Side-chain swaps in a minibinder for a UPF0033 domain

Target, a UPF0033 domain-containing protein from a Euryarchaeota archaeon (possibly just one domain of it): MAAPHSQVLDVLGTYCPVPVIETRRVIRGLSEPLELKLLTDDPETLHDIPALLERTGGKVLSVEDHEPGGWCLTLRLEPQKSA

Starting binder, 94 residues: GPLSRSELLRIFNAELEYYLEDLVELFEEYVEEMGSVEKAKEYAKEIFFKGLVLSIPAFSPEEKEELIRYLEERGMFDKRFERIIALYLERKAQ

In silico complex, binder last:
């Protein structure tokens, strides 16, 4: 593999529930684990994403400030069983 | 120029259709957490629809404010949410 499976999901400028819905869509499409950098400037995302990951087996690896405002959440996402 | 109200509504309705299944699933989680369809509806109805409008990149800030005000004044958050509840109940019956 040339690089780890690492992607950026840019949801800057969107508001709850869009950031969590878009993250959930990424999870639903996975066939293997993914490290995702989620860019959000909606503070509700800081509460919604940990809750989503708890239900889907992933975890928040880090939360960093994002310039000029908002956050970059580094997430470990897990594929879901089809049943 | 600026989008007409009918164009704003058309675009919003398309966004709602695009996210509808996701909204129903999220609503189901709120019902589980809050223990009541009524409580979950009161919590989610403004969050869902204001959030969708605010998230539409084609709208100017002024268009977002106007559409939200229009929807609030017409009771459309409640009316639009009835569809989410109907779909939630259909999923529970399966």
């Amino acid at each position: 593999m040339a690089a780890p499976h690492s992607q950026v999901l840019d949801v800057l400028g969107t508001y709850c529930p869009v950031p969590v819905i878009e993250t959930r869509r990424v999870i639903r499409g996975l066939s293997e684990p993914l490290e995702l950098k989620l860019l959000t400037d909606d503070p509700e995302t800081l509460h919604d994403i940990p809750a989503l990951l708890e239900r889907t087996g992933g975890k928040v690896l880090s939360v960093e400030d994002h310039e000029p405002g908002g956050w970059c959440l580094t997430l470990r996402l897990e594929p879901q069983k089809s049943a | 120029g600026p989008l007409s109200r009918s164009e704003l509504l058309r675009i919003f309705n398309a966004e709602l259709e695009y996210y509808l299944e996701d909204l129903v699933e999220l609503f189901e989680e709120y019902v589980e957490e809050m223990g009541s369809v009524e409580k979950a509806k009161e919590y989610a109805k403004e969050i869902f629809f204001k959030g969708l409008v605010l998230s539409i990149p084609a709208f100017s800030p002024e268009e977002k404010e106007e559409l939200i005000r229009y929807l609030e004044e017409r009771g459309m958050f409640d009316k639009r949410f009835e569809r989410i509840i109907a779909l939630y109940l259909e999923r529970k019956a399966q």

The target site combines a loop, Gly13 to Pro17, with helical residues including Val18, Val20, Ile21, Glu22, Glu44 and the arginines at 24, 25, 28 and 55. The binder's helix 1 faces Ile21 and the arginines, while its helix 2 meets the loop.

All structures and binding effects here are computed predictions, and none has been measured. Each design applies swaps to the incumbent, the best binder so far, and replaces it only by ranking better. Swaps always name binder residues.

1. Problem: What does Tyr19Asp, in helix 1, do? Solution: It is predicted to weaken binding and is dropped. The tyrosine lies against the target's Val18, Ile21 and Arg25 and hydrogen-bonds to its Glu22. Aspartate keeps Ile21 and forms a salt bridge with Arg25, but loses Val18 and Glu22. Binder Tyr18 also loses a hydrogen bond to target Arg25. New contacts from binder Leu23 and Tyr43, to target Pro17 and Glu44 respectively, apparently cannot replace the ring.

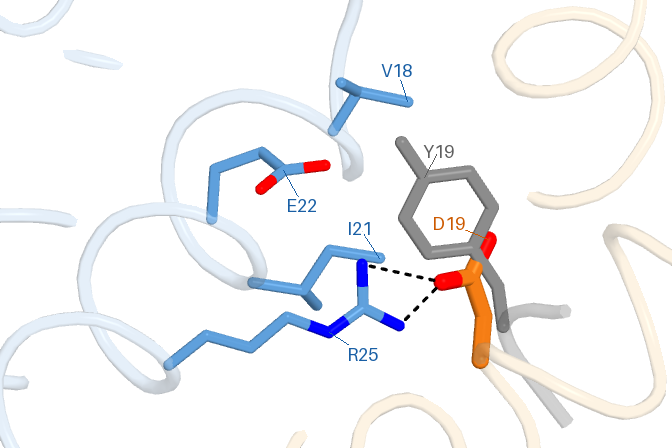
Tyr19Asp, with the old side chain gray, the new one orange, and target Val18, Ile21, Glu22 and Arg25 blue. Each close-up shows one of several predicted models, with close polar atoms joined by dashes; a bond that most other predictions lack is treated as absent in the text.

2. Problem: How does Glu33Asp, further along helix 1, fare? Solution: Predicted affinity rises, making this the incumbent. Glutamate has no lasting contact with the target, whereas aspartate forms a salt bridge with target Arg55. The charge is unchanged, so the shorter, less flexible side chain probably positions it better.

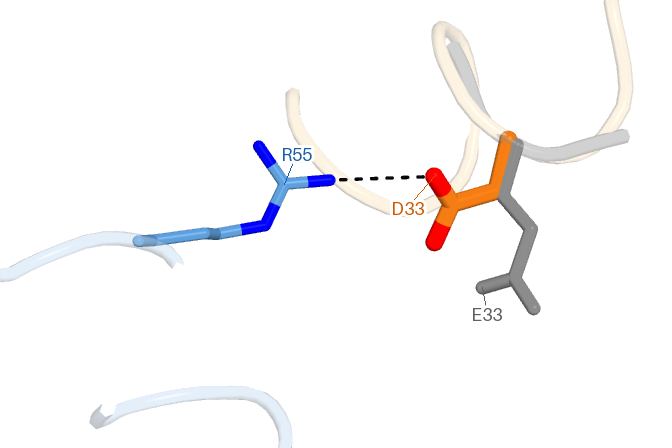
Glu33Asp beside target Arg55.

3. Problem: What about Glu29Asp, one helical turn earlier? Solution: It outperforms the incumbent in silico and takes its place. Both acids form salt bridges with target Arg24 and Arg55 and rest against Arg55. Aspartate adds a hydrogen bond to that residue involving the backbone, which suggests a closer fit.

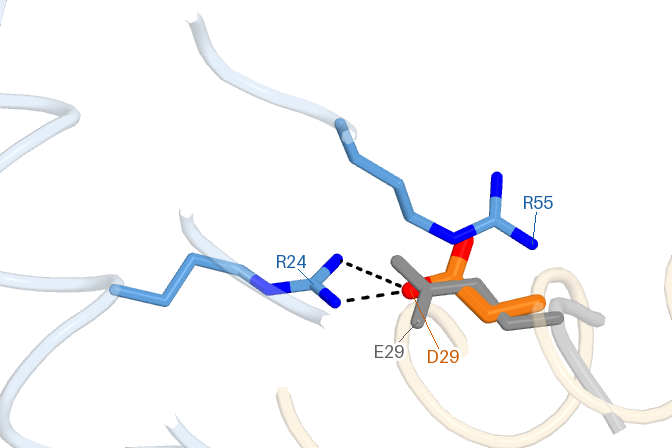
Glu29Asp with target Arg24 and Arg55.

4. Problem: What follows from Tyr19Gln/Asp29Trp/Asp33Tyr, all in helix 1? Solution: The design ranks far worse and is discarded. It yields no reliable binding arrangement, so new contacts cannot be read. It removes both the ring beside target Ile21 and the acids paired with target Arg24 and Arg55. Either loss could matter, and the swaps cannot be judged separately.

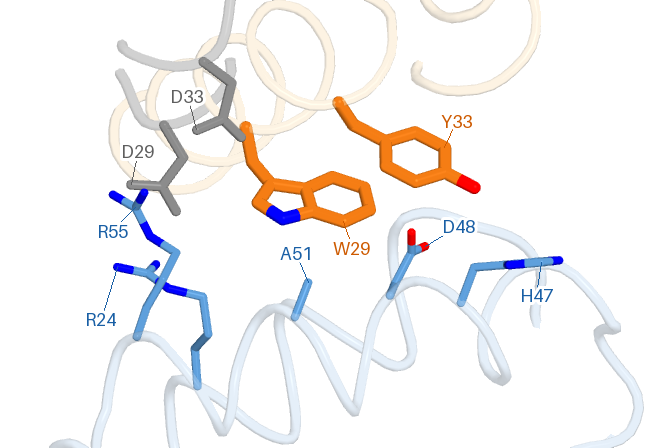
Asp29Trp and Asp33Tyr near target Arg24, His47, Asp48, Ala51 and Arg55.

5. Problem: How does helix 1 respond to Tyr18Leu/Asp22Met/Asp29Gln? Solution: Predicted affinity falls sharply, and the incumbent stays. Leucine only grazes target Arg25, to which tyrosine hydrogen-bonded. Methionine spreads across target Ile21, Arg24, Arg25 and Arg28, but lacks aspartate's salt bridges to the last two. Glutamine touches target Arg55 and hydrogen-bonds to Arg24, replacing salt bridges to both. Binder Tyr19 also loses target Arg25. Taken together, neutral side chains seem poor partners for this positive surface.

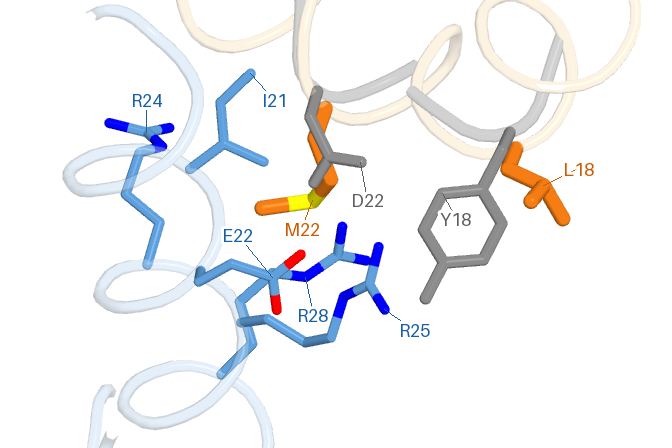
Asp22Met and Tyr18Leu with target Ile21, Glu22, Arg24, Arg25 and Arg28.

6. Problem: What is the effect of Tyr18Glu/Arg80Asn/Leu89Glu? Solution: The predicted effect is positive, and all three swaps carry forward. Glu18, in helix 1, keeps the backbone hydrogen bond to target Arg25 and trades tyrosine's other contacts there for a salt bridge. Binder Leu26 gains target Val20, while binder Tyr19 loses target Val18. Positions 80 and 89, in helix 4, make no steady target contact before or after. The salt bridge is a plausible cause, though the other swaps also make the binder more negative and none is tested alone.

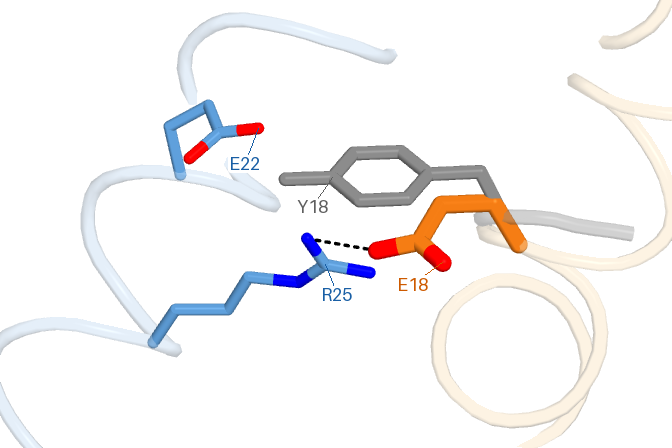
Tyr18Glu beside target Glu22 and Arg25.

7. Problem: Where does Lys39Arg/Ile47Arg/Glu72Arg rank? Solution: It is about level with the incumbent, which stays. In helix 2, Arg47 keeps isoleucine's contact with target Cys16 and adds a salt bridge to target Glu44. Positions 39 and 72 remain without steady target contacts. The contacts do not explain why the added bridge brings no net gain.

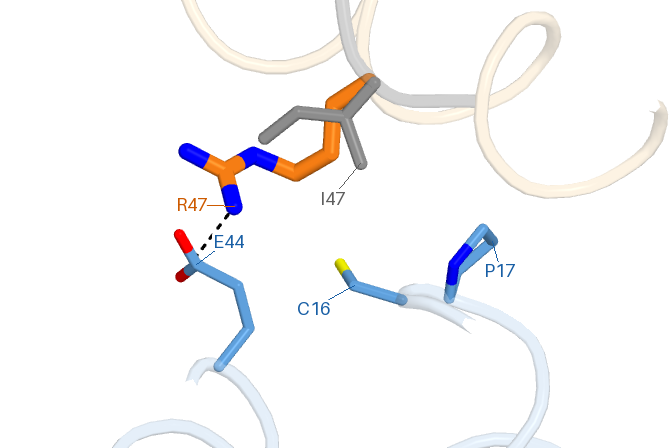
Ile47Arg with target Cys16, Pro17 and Glu44.

8. Problem: What happens with Tyr19Arg? Solution: It is predicted to weaken binding greatly and is set aside. Arginine forms a salt bridge with target Glu22, tyrosine's hydrogen-bond partner, but gives up the ring's contacts with target Ile21 and Arg25. Both charges have now underperformed here, suggesting that the broad aromatic surface matters more than an ion pair.

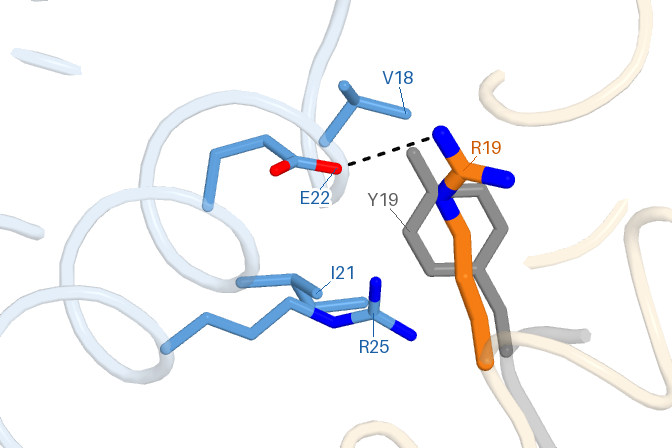
Tyr19Arg among target Val18, Ile21, Glu22 and Arg25.

9. Problem: What does Ser55Ala, in helix 2, change? Solution: The design ranks far worse and is not kept. Alanine still touches target Thr14 and Val18, but serine's hydrogen bond to the backbone of target Tyr15 is gone. Since the swap removes only a hydroxyl, that bond probably anchors the binder to the loop.

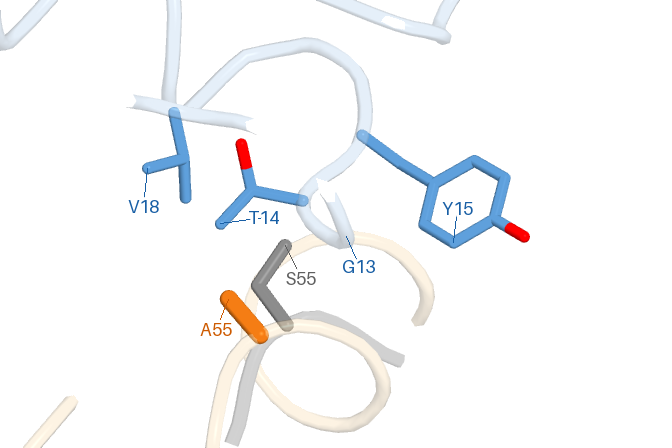
Ser55Ala beside target Gly13, Thr14, Tyr15 and Val18.

10. Problem: How does Asn13Tyr/Glu28Arg/Ile47Arg compare? Solution: Predicted affinity is essentially unchanged, so the incumbent remains. Binder position 13 has no steady target contact with either residue. Binder position 28, previously without a partner, now puts a positive charge near target Arg24, where repulsion is possible. Arg47 keeps target Cys16, but this time forms no bridge to Glu44, so that pairing looks unreliable.

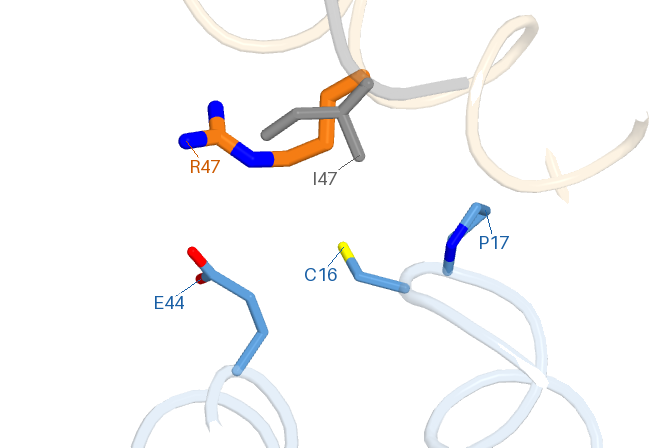
Ile47Arg near target Cys16, Pro17 and Glu44.

11. Problem: What does Glu72Arg do alone? Solution: The predicted effect is neutral, and the swap is left behind. Neither side chain at this helix 3 position engages the target, which probably explains why reversing the charge matters so little.

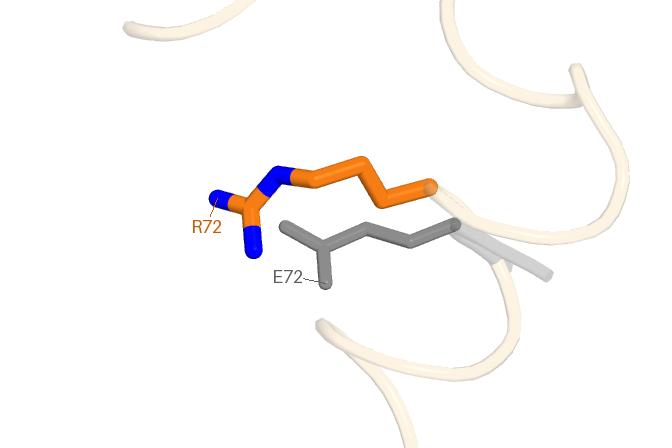
Glu72Arg, with no target residue close enough to be drawn.

12. Problem: How does Glu25Trp, in helix 1, perform? Solution: It underperforms in silico and is dropped. Tryptophan leans on target Arg24 and Leu52, but glutamate's salt bridge to target Arg28 disappears. Binder Asp22 switches from target Arg28 to Arg24, and binder Asp29 loses its bridge to Arg24. The bulky ring seems to disrupt a shared network of charges.

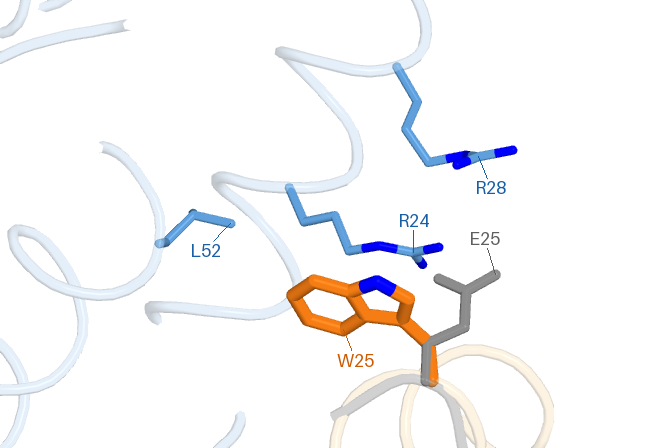
Glu25Trp with target Arg24, Arg28 and Leu52.

13. Problem: What comes of Phe48Ile, in helix 2? Solution: Predicted affinity falls, so phenylalanine stays. Its ring sits against target Pro17, which isoleucine hardly reaches. Binder Leu26 also shifts from target Val20 to Pro17. Aromatic faces often pair well with proline, and the smaller, branched side chain probably covers it less well.

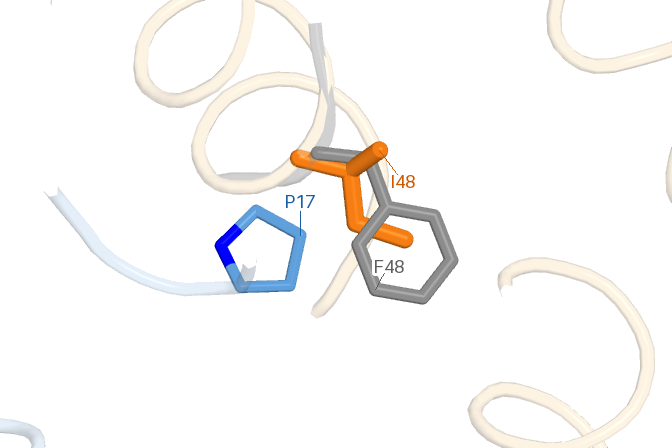
Phe48Ile beside target Pro17.

14. Problem: What is the result of Asp33Glu? Solution: It ranks worse, and aspartate is retained. The salt bridge to target Arg55 gives way to a glancing contact. This reversal agrees with design 2, again suggesting that side-chain length matters as well as charge.

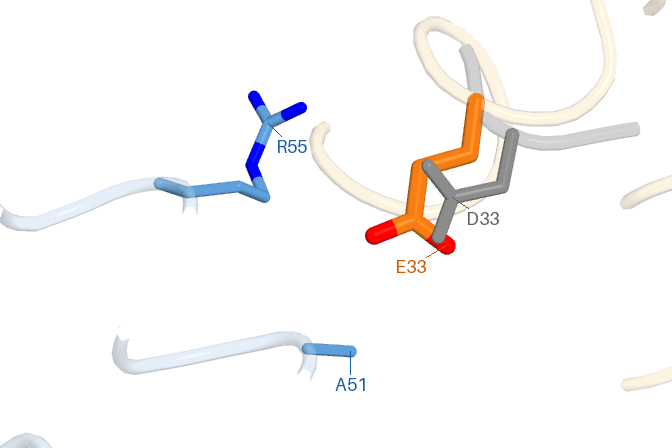
Asp33Glu near target Ala51 and Arg55.

15. Problem: How does Ser55Val fare? Solution: The predicted effect is strongly negative, and serine stays. The model cannot place this binder with confidence. Like alanine, valine has no hydroxyl to offer the backbone of target Tyr15, and its branching may also crowd target Thr14 and Val18.

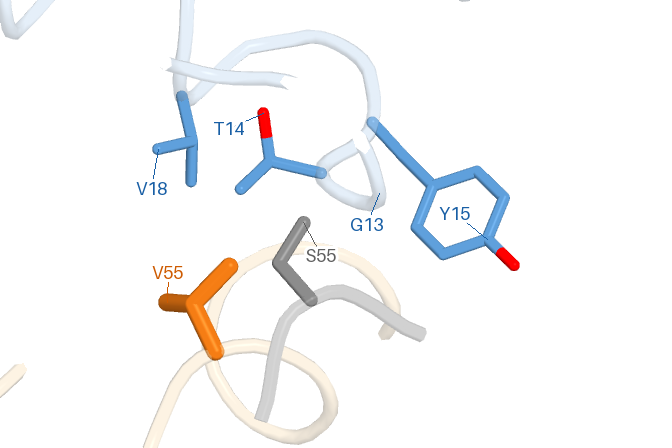
Ser55Val with target Gly13, Thr14, Tyr15 and Val18.

16. Problem: What does Leu23Phe/Ile47Met/Gly51Val do? Solution: It underperforms by a wide margin in silico and is discarded. In the incumbent, Leu23 meets target Ile21, Ile47 meets target Cys16, and Gly51, in helix 2, skims target Tyr15, Cys16 and Pro17. The variant has no dependable modelled complex. Added bulk at 23 or 51 may keep the surfaces apart, but no swap is isolated.

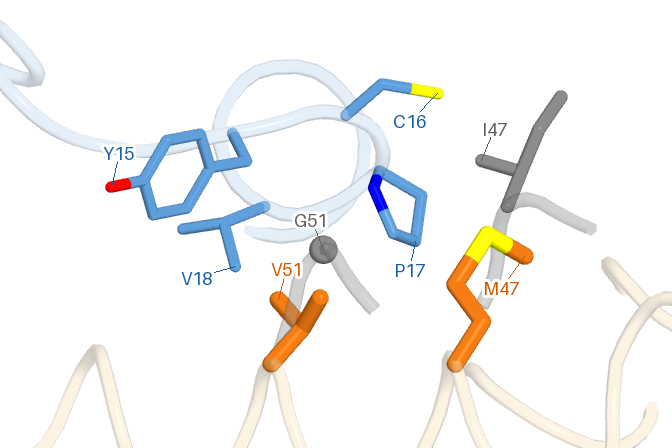
Gly51Val and Ile47Met near target Tyr15, Cys16, Pro17 and Val18.

17. Problem: What is the effect of Leu26Phe, in helix 1? Solution: It is predicted to weaken binding, so leucine remains. Phenylalanine keeps leucine's contact with target Val20 and adds target Pro17. These contacts do not account for the decline, though the larger ring may fit awkwardly.

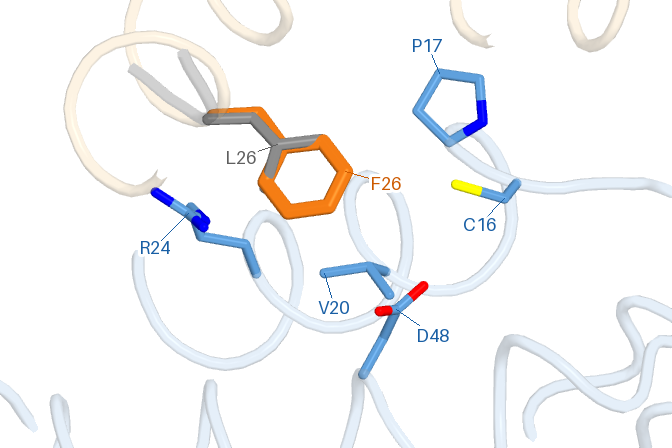
Leu26Phe among target Cys16, Pro17, Val20, Arg24 and Asp48.

18. Problem: Where does Leu23Glu/Phe48Ile/Gly51Asp rank? Solution: It ranks far worse and is not adopted. Its position on the target is too uncertain to assign contacts. Phe48Ile already underperforms alone, and the other swaps put charges where the incumbent meets target Ile21 and the loop around Cys16. Burying acids there could be costly, but their separate effects are unknown.

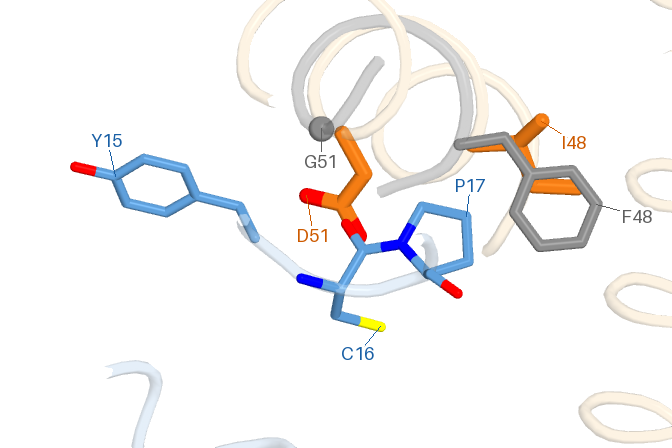
Gly51Asp and Phe48Ile, laid onto the earlier design's pose, with target Tyr15, Cys16 and Pro17.

The best binder overall is design 6, which carries Tyr18Glu/Glu29Asp/Glu33Asp/Arg80Asn/Leu89Glu relative to the start. It ranks far better than the starting binder, and its interface is predicted with confidence.

Final binder: GPLSRSELLRIFNAELEEYLEDLVELFEDYVEDMGSVEKAKEYAKEIFFKGLVLSIPAFSPEEKEELIRYLEERGMFDKNFERIIALYEERKAQ

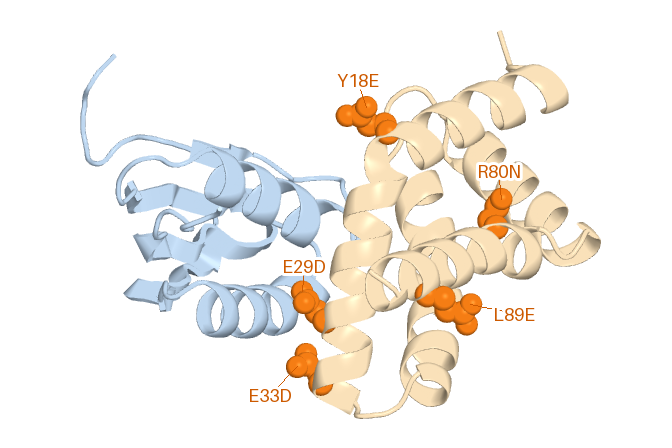
The whole final complex, with the target pale blue, the binder pale orange, and side chains that differ from the start as orange spheres.

Against this target, the predictions favor a row of acids along binder helix 1. Glu18, Asp22 and Glu25 serve the target's Arg25 and Arg28, while Asp29 serves its Arg24 and Arg55, and Asp33 its Arg55. Aspartate is preferred to glutamate at 29 and 33. The evidence for Glu18 and Asp22 comes only from combined swaps.

Beside the acids, the predictions favor a closely fitted, mostly nonpolar patch: binder Tyr19 and Leu23 on target Ile21, Leu26 on target Val20, and Phe48 on target Pro17. At the target loop, binder Ser55 supplies a hydroxyl for the Tyr15 backbone, and binder Leu54, never varied, rests on the same tyrosine. Binder position 47, next to target Cys16, appears to accept isoleucine or arginine.

The predictions argue against a charge at binder position 19, a nonpolar side chain at 55, loss of the ring at 48, and larger aromatics at 25 or 26. More tentatively, they favor keeping the helix 1 acids charged, Leu23 unchanged and position 51 a glycine.